Side-chain requirements for a nanobody against a Roadblock/LAMTOR2 domain

A glutamate set beside an exposed isoleucine, placing charge and hydrophobic surface on a single strand, distinguished the site studied on the target, a Roadblock/LAMTOR2 domain-containing protein from Flavobacteriales. Nothing was assayed: all structures and effects on binding were computed.

Target sequence: MVDLNILVAETGADSGLIFSIDGILIESYNLEYDGNVAAMIGMILKMSLELSEDLNKGDLKQLMIKNCDGIVVANKDHNDNCIALLSKDLSKMGLLLRKMDTIFNN

Starting nanobody: QVQLQESGGGLVQAGGSLRLSCAASGITISNNYLAWYRQTPGKQRERIAIINPEGYALYVDSVKGRFTISRDDAKNTMYLQMNSLIPEDTAVYYCNLRYKEGVKQEDFWGRGTQVTVSS

Computed backbone of the complex, before any changes:
Amino acid sequence: MVDLNILVAETGADSGLIFSIDGILIESYNLEYDGNVAAMIGMILKMSLELSEDLNKGDLKQLMIKNCDGIVVANKDHNDNCIALLSKDLSKMGLLLRKMDTIFNN
Amino acid sequence: QVQLQESGGGLVQAGGSLRLSCAASGITISNNYLAWYRQTPGKQRERIAIINPEGYALYVDSVKGRFTISRDDAKNTMYLQMNSLIPEDTAVYYCNLRYKEGVKQEDFWGRGTQVTVSS
Repeated sequence: MVDLNILVAETGADSGLIFSIDGILIESYNLEYDGNVAAMIGMILKMSLELSEDLNKGDLKQLMIKNCDGIVVANKDHNDNCIALLSKDLSKMGLLLRKMDTIFNN
Repeated sequence: QVQLQESGGGLVQAGGSLRLSCAASGITISNNYLAWYRQTPGKQRERIAIINPEGYALYVDSVKGRFTISRDDAKNTMYLQMNSLIPEDTAVYYCNLRYKEGVKQEDFWGRGTQVTVSS
């Protein structure tokens, strides 16, 4: 299990959380309402997984929400353990996506 | 002042078991996140288990199925049950309490307890 403090520092994210896809918060960094965020991202990941399966695109690996003033990148593993990173700096998108892929593809 | 004190470390033969305890004082463990870390000489400290306030736990792959983190909020103590020990488990084990107030967080650490697994 990656230490969230280290991951945030390495990626330059502002906030992060570790949670189960069922929305159970395990750990957060610099995030208000972290339990609610875990629940909401968990639901979004579940819906995204169902969509990916319905479209025959295979198992869900990574989700990105790109907003006007920020991004959320969330990955899940084969046990439905999840990490999400949040950044208000859109220039960090490539690094966040790549680092999260590396952590979850090993 | 906050203090975490590990106990239960020692020398054990491969295949054996140990139970580590971490007693907290100056802070309640209730509603806080608890973890165990370990460190071998020349390597970075590794978080091997974490447990949330509701008792949901996660483990690194190297200890999953062999180690169990638990908490007893009434006794203000957390535990690490270590089964099927192997020489690679030899390390200093540290307990950690992460206190959060809004976005502020503060980590409290124990002094560590040595676990040595002989072949």

Residues are numbered sequentially along each chain, without an antibody scheme. In the starting model, the binder's CDR2 covered target I26, its R47 and R98 formed salt bridges with target E27, and CDR3 reached target N5 and the segment around N30. Each variant was built on and compared with the current lead, initially this nanobody.

1. The replacement Y59M left predicted binding about the same. Neither tyrosine nor methionine at this CDR2 position made steady contact with the target, which probably explains the tolerance. Binder Y33 lost its contact with target E27 at no evident cost, and the starting design was retained.

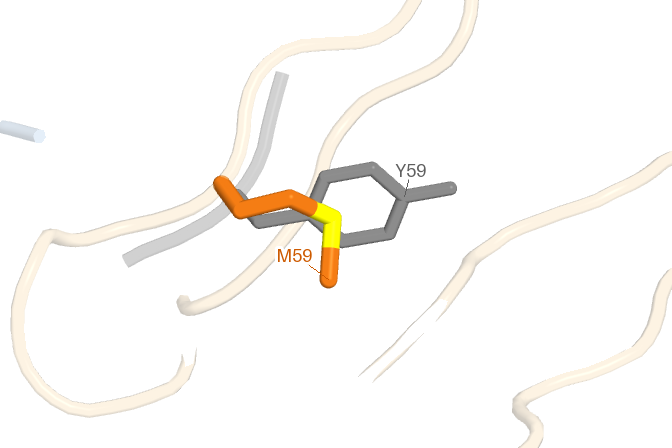
Binder replacement Y59M, with the old side chain gray and the new one orange; target residues, blue in close-ups, are too distant to appear here. Dashes in these pictures mark polar contacts in a single prediction; some don't hold up in repeat predictions, and the text doesn't count them.

2. The L58W variant was predicted to underperform the current lead. Leucine in CDR2 had nestled against target M1, I26 and N81, whereas the tryptophan variant could not be placed reliably. The indole ring was plausibly too large for that space.

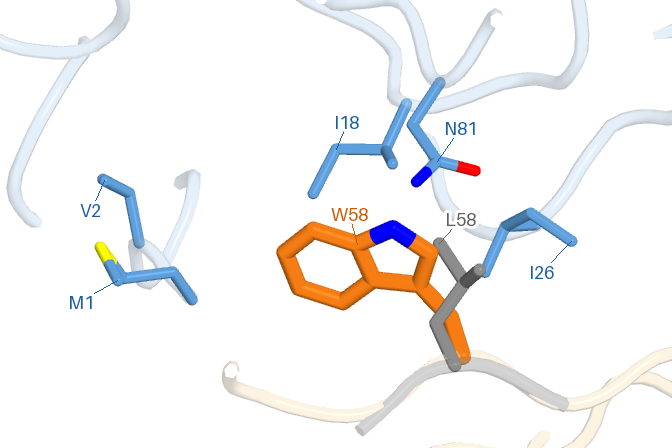
Binder replacement L58W beside target M1, V2, I18, I26 and N81.

3. Following Q105L, the modelled complex was less stable. The CDR3 glutamine had formed a hydrogen bond with target N5, which a leucine side chain cannot do. Loss of a polar link to N5 was a possible cause, although the variant's binding geometry remained uncertain.

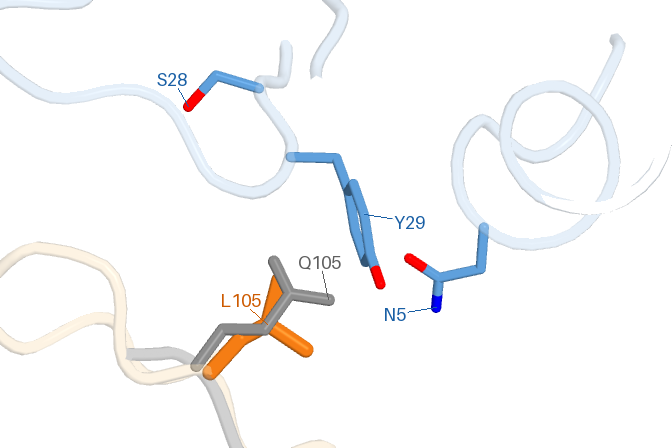
Binder replacement Q105L beside target N5, S28 and Y29.

4. With N52D, predicted binding worsened sharply. The CDR2 asparagine had hydrogen-bonded to the backbone of target L25 and rested on I26; no dependable arrangement emerged for aspartate. Although similar in shape, aspartate carries a negative charge and lacks the amide's donor group, so it would be a poor partner for a backbone carbonyl.

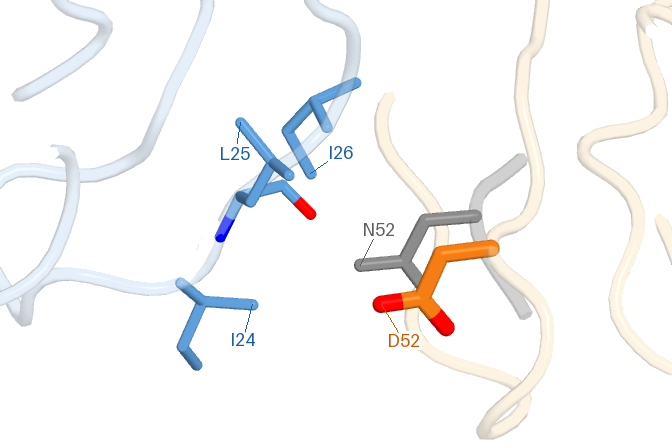
Binder replacement N52D beside target I24, L25 and I26.

5. The V103G variant fell below the current lead in predicted binding. The CDR3 valine had lain against target N30, L31 and E32. Glycine removes that packing surface and loosens a loop, and either effect may have mattered, but the variant gave no trustworthy structure to distinguish them.

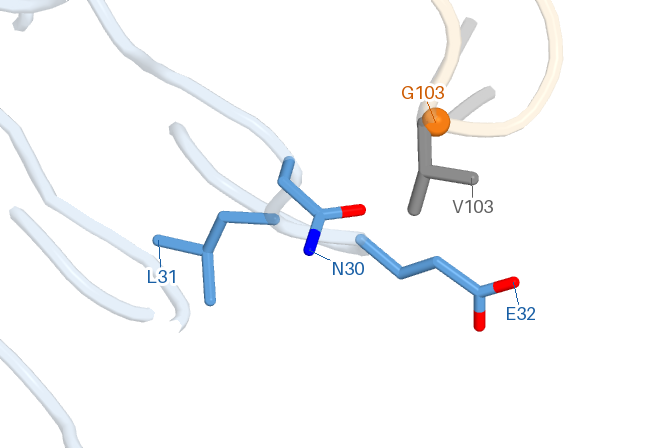
Binder replacement V103G, overlaid on the earlier design's pose, with target N30, L31 and E32.

6. After Y33V, the complex was predicted to be far more stable. The CDR1 tyrosine had touched target I26 and E27; valine touched only E27, while binder R98 gained contact with target N5. The smaller side chain may have relieved crowding and let neighbouring residues settle. This variant became the current lead.

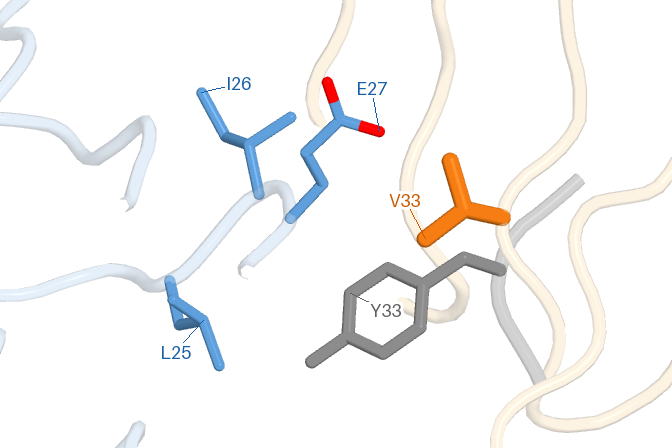
Binder replacement Y33V beside target L25, I26 and E27.

7. The consequence of L58I was an improvement in computed binding. Isoleucine kept leucine's target partners, M1, I26 and N81, while binder R98, V103 and Q105 lost packing against target N5, E32 and Y29, respectively. These contacts did not explain the gain. The replacement was carried forward alongside Y33V.

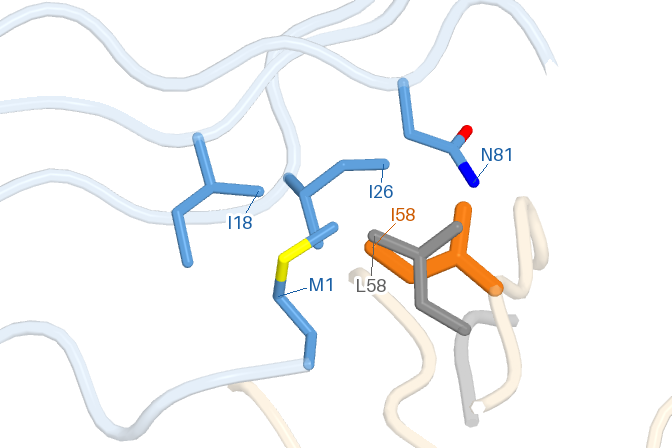
Binder replacement L58I beside target M1, I18, I26 and N81.

8. Against the current lead, Y56N+I58P was predicted to bind less well. In CDR2, Y56 had covered target S20, I24 and I26, but asparagine reached only I24, and proline at 58 gave up target N81. Binder I50 shifted from target E27 to M1, and binder R47 lost a hydrogen bond to the M1 backbone. Thinner coverage of the hydrophobic patch was a likely cause, though neither replacement could be blamed individually.

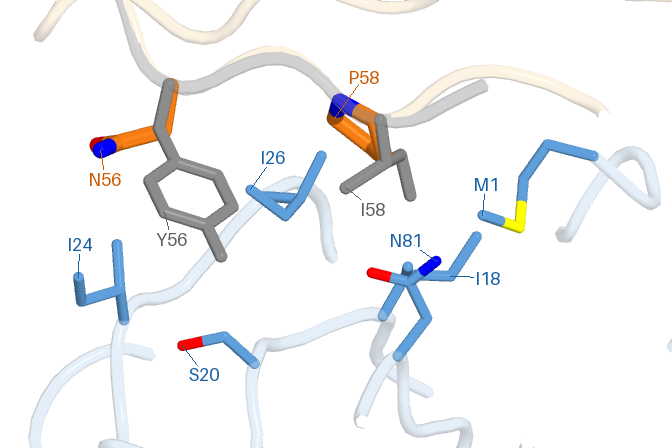
Binder replacements Y56N+I58P beside target M1, S20, I24, I26 and N81.

9. Following N31G, the modelled complex was about equally stable. This CDR1 position had no persistent target partner before or after, so its side chain apparently contributed little. The replacement was not kept.

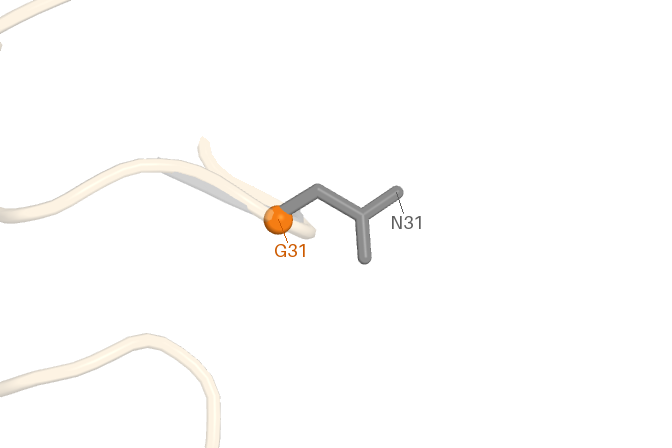
Binder replacement N31G, with no target residue near enough to be drawn.

10. For K104P+Q105G, predicted binding improved. In CDR3, lysine had made no lasting contact, whereas proline lay against target Y29 and N30, and glycine preserved a hydrogen bond to target N5 through its backbone. Binder I50 and V60 gained contact with target M1, and binder R98 with N5. In exchange, binder I50 left target E27, and binder R47 and K100 lost hydrogen bonds to target M1 and S28, respectively. A rigid proline beside a flexible glycine may have reshaped the loop favourably, but their contributions were not separated. Both entered the current lead.

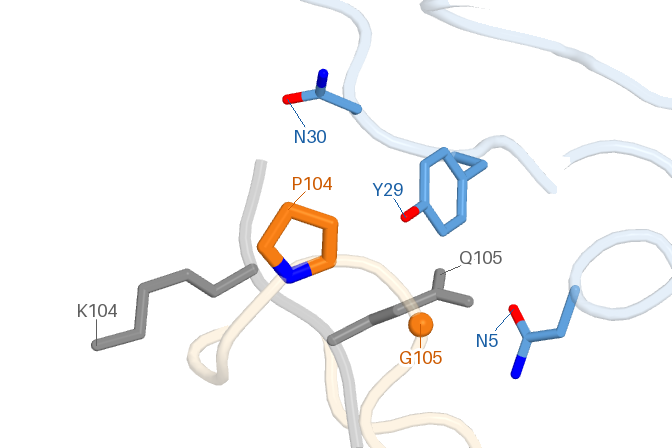
Binder replacements K104P+Q105G, with the old binder overlaid on the new pose, beside target N5, Y29 and N30.

11. The I50Y+I58S variant fell far short of the current lead in the predictions and had no well-defined placement. Both CDR2 isoleucines had contacted target M1 and I26, with I58 also reaching N81. Tyrosine may have crowded this patch, serine may have left it uncovered, or both.

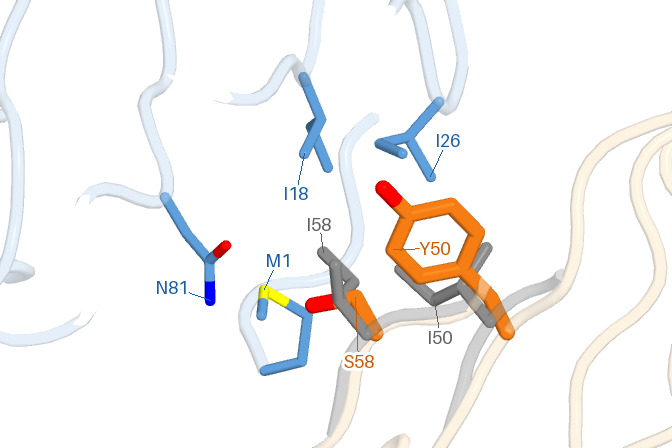
Binder replacements I50Y+I58S, overlaid on the earlier design's pose, with target M1, I18, I26 and N81.

12. After N52R+I58N, the computed complex was much less stable, and its geometry was unresolved. Arginine was probably too long to reproduce the bond from binder N52 to the target L25 backbone, while asparagine at 58 brought a polar group to a position that had faced target M1 and I26. Either could have accounted for the loss.

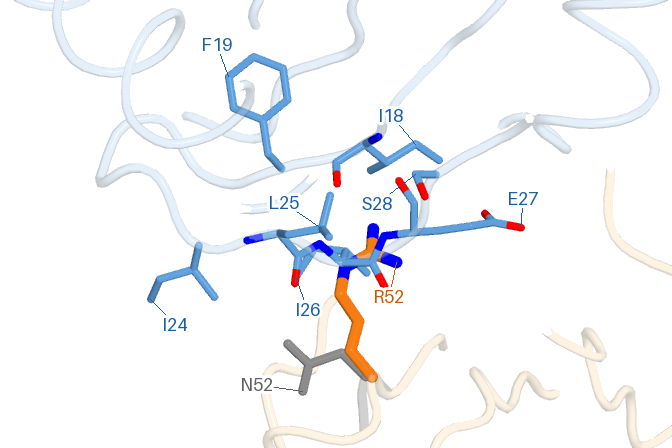
Binder replacement N52R, overlaid on the earlier design's pose, with target residues including I24, L25, I26 and E27.

13. The replacement V33I weakened predicted binding. Isoleucine still touched target E27, as binder I50 now did too. Binder V103 gained target Y29 and N30, while binder P104 lost N30. The contacts offered no clear cause, but valine's advantage over both isoleucine and tyrosine suggested limited room at position 33.

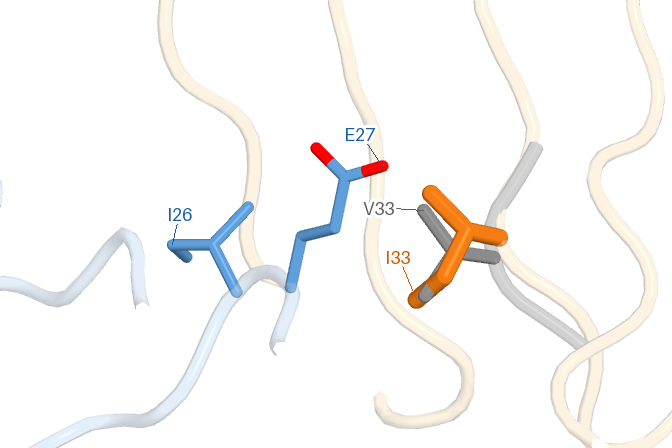
Binder replacement V33I beside target I26 and E27.

14. The N52A variant was predicted to trail the current lead by a wide margin and could not be positioned with confidence. Alanine removed the amide that had bonded to the target L25 backbone and lain near I26. Because it added no charge, the result suggested that losing the amide was itself costly.

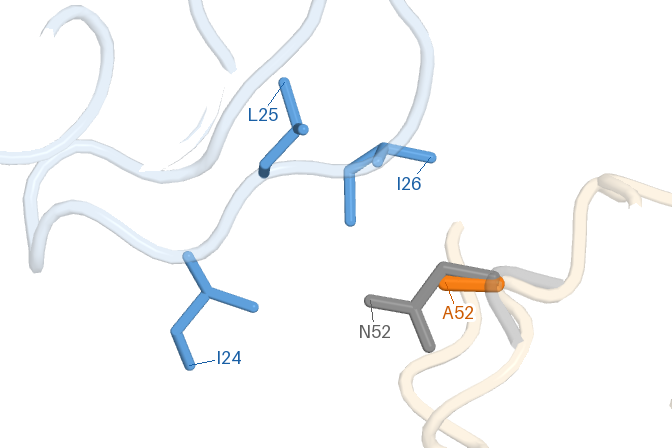
Binder replacement N52A, overlaid on the earlier design's pose, with target I24, L25 and I26.

15. Following Y59H, predicted stability was essentially unchanged. Both rings merely grazed target M1, and binder I50 regained target E27 without evident benefit. As with methionine earlier, position 59 appeared peripheral, and the current lead stood.

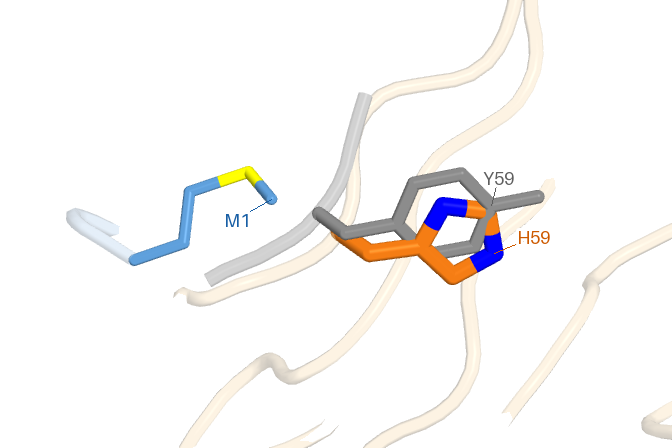
Binder replacement Y59H beside target M1.

16. With the reversion I58L, computed binding held. Leucine contacted target I26 and N81 but not M1; binder I50 gained target E27, and binder D61 lost its hydrogen bond to target H78. Isoleucine was retained, although its earlier advantage did not recur and may have depended on the surrounding sequence, since CDR3 had changed.

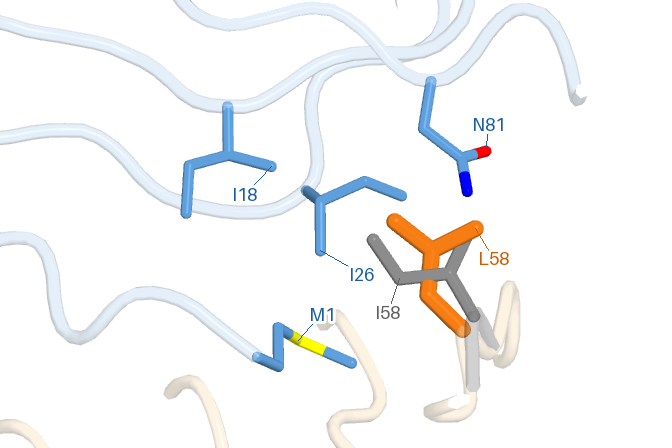
Binder replacement I58L beside target M1, I18, I26 and N81.

17. Relative to the current lead, N52S was predicted to bind far worse, and no reliable complex emerged. Serine can donate a hydrogen bond, but it was probably too short to reach the target L25 backbone while resting on I26 as asparagine had.

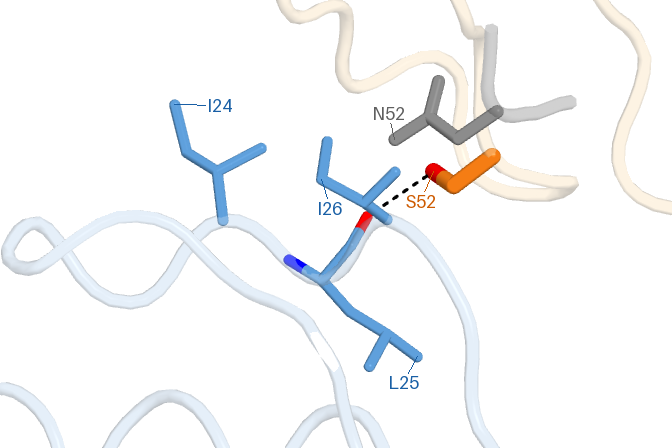
Binder replacement N52S beside target I24, L25 and I26.

The best design was variant 10, carrying Y33V+L58I+K104P+Q105G. It was predicted to bind far better than the starting nanobody, and its interface was modelled with confidence.

Final sequence: QVQLQESGGGLVQAGGSLRLSCAASGITISNNVLAWYRQTPGKQRERIAIINPEGYAIYVDSVKGRFTISRDDAKNTMYLQMNSLIPEDTAVYYCNLRYKEGVPGEDFWGRGTQVTVSS

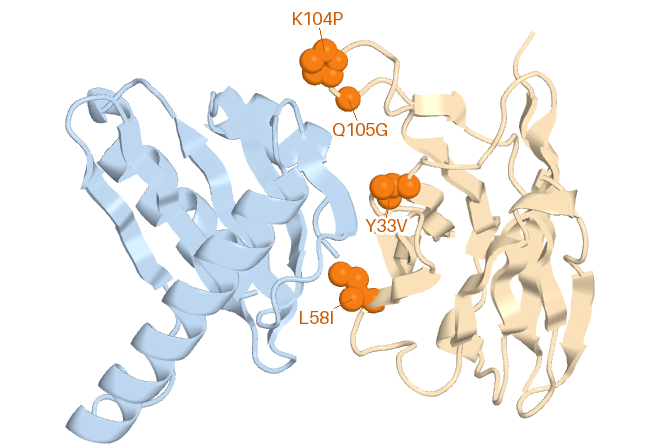
The whole final complex, with the target pale blue, the binder pale orange and the side chains that differ from the start as orange spheres.

Overall, the predictions favoured a binder that fitted closely around target I26 and E27. The clearest requirement was asparagine at binder position 52, bonded to the target L25 backbone; aspartate, alanine and serine were each strongly disfavoured. Position 33 was best served by a compact valine against target E27, and position 58 by isoleucine or leucine against target I26 and N81. Binder I50 and Y56 completed the cover over target M1, I24 and I26, although each was replaced only as part of a pair.

In CDR3, the predictions favoured P104 and G105 together, packing against target Y29 and N30 while keeping a hydrogen bond to N5. Binder R47 and R98 formed salt bridges with target E27, R98 also with D3, and binder K100 with target D34, but these positions were never varied. Binder positions 31 and 59 were indifferent to the replacements tried. The changes to avoid, on this computed evidence, were loss of the amide at 52, extra bulk at 33 or 58 and, at least in the starting loop, glycine at 103 or leucine at 105. Proline and polar residues at 58 were also suspect, though they appeared only alongside other replacements.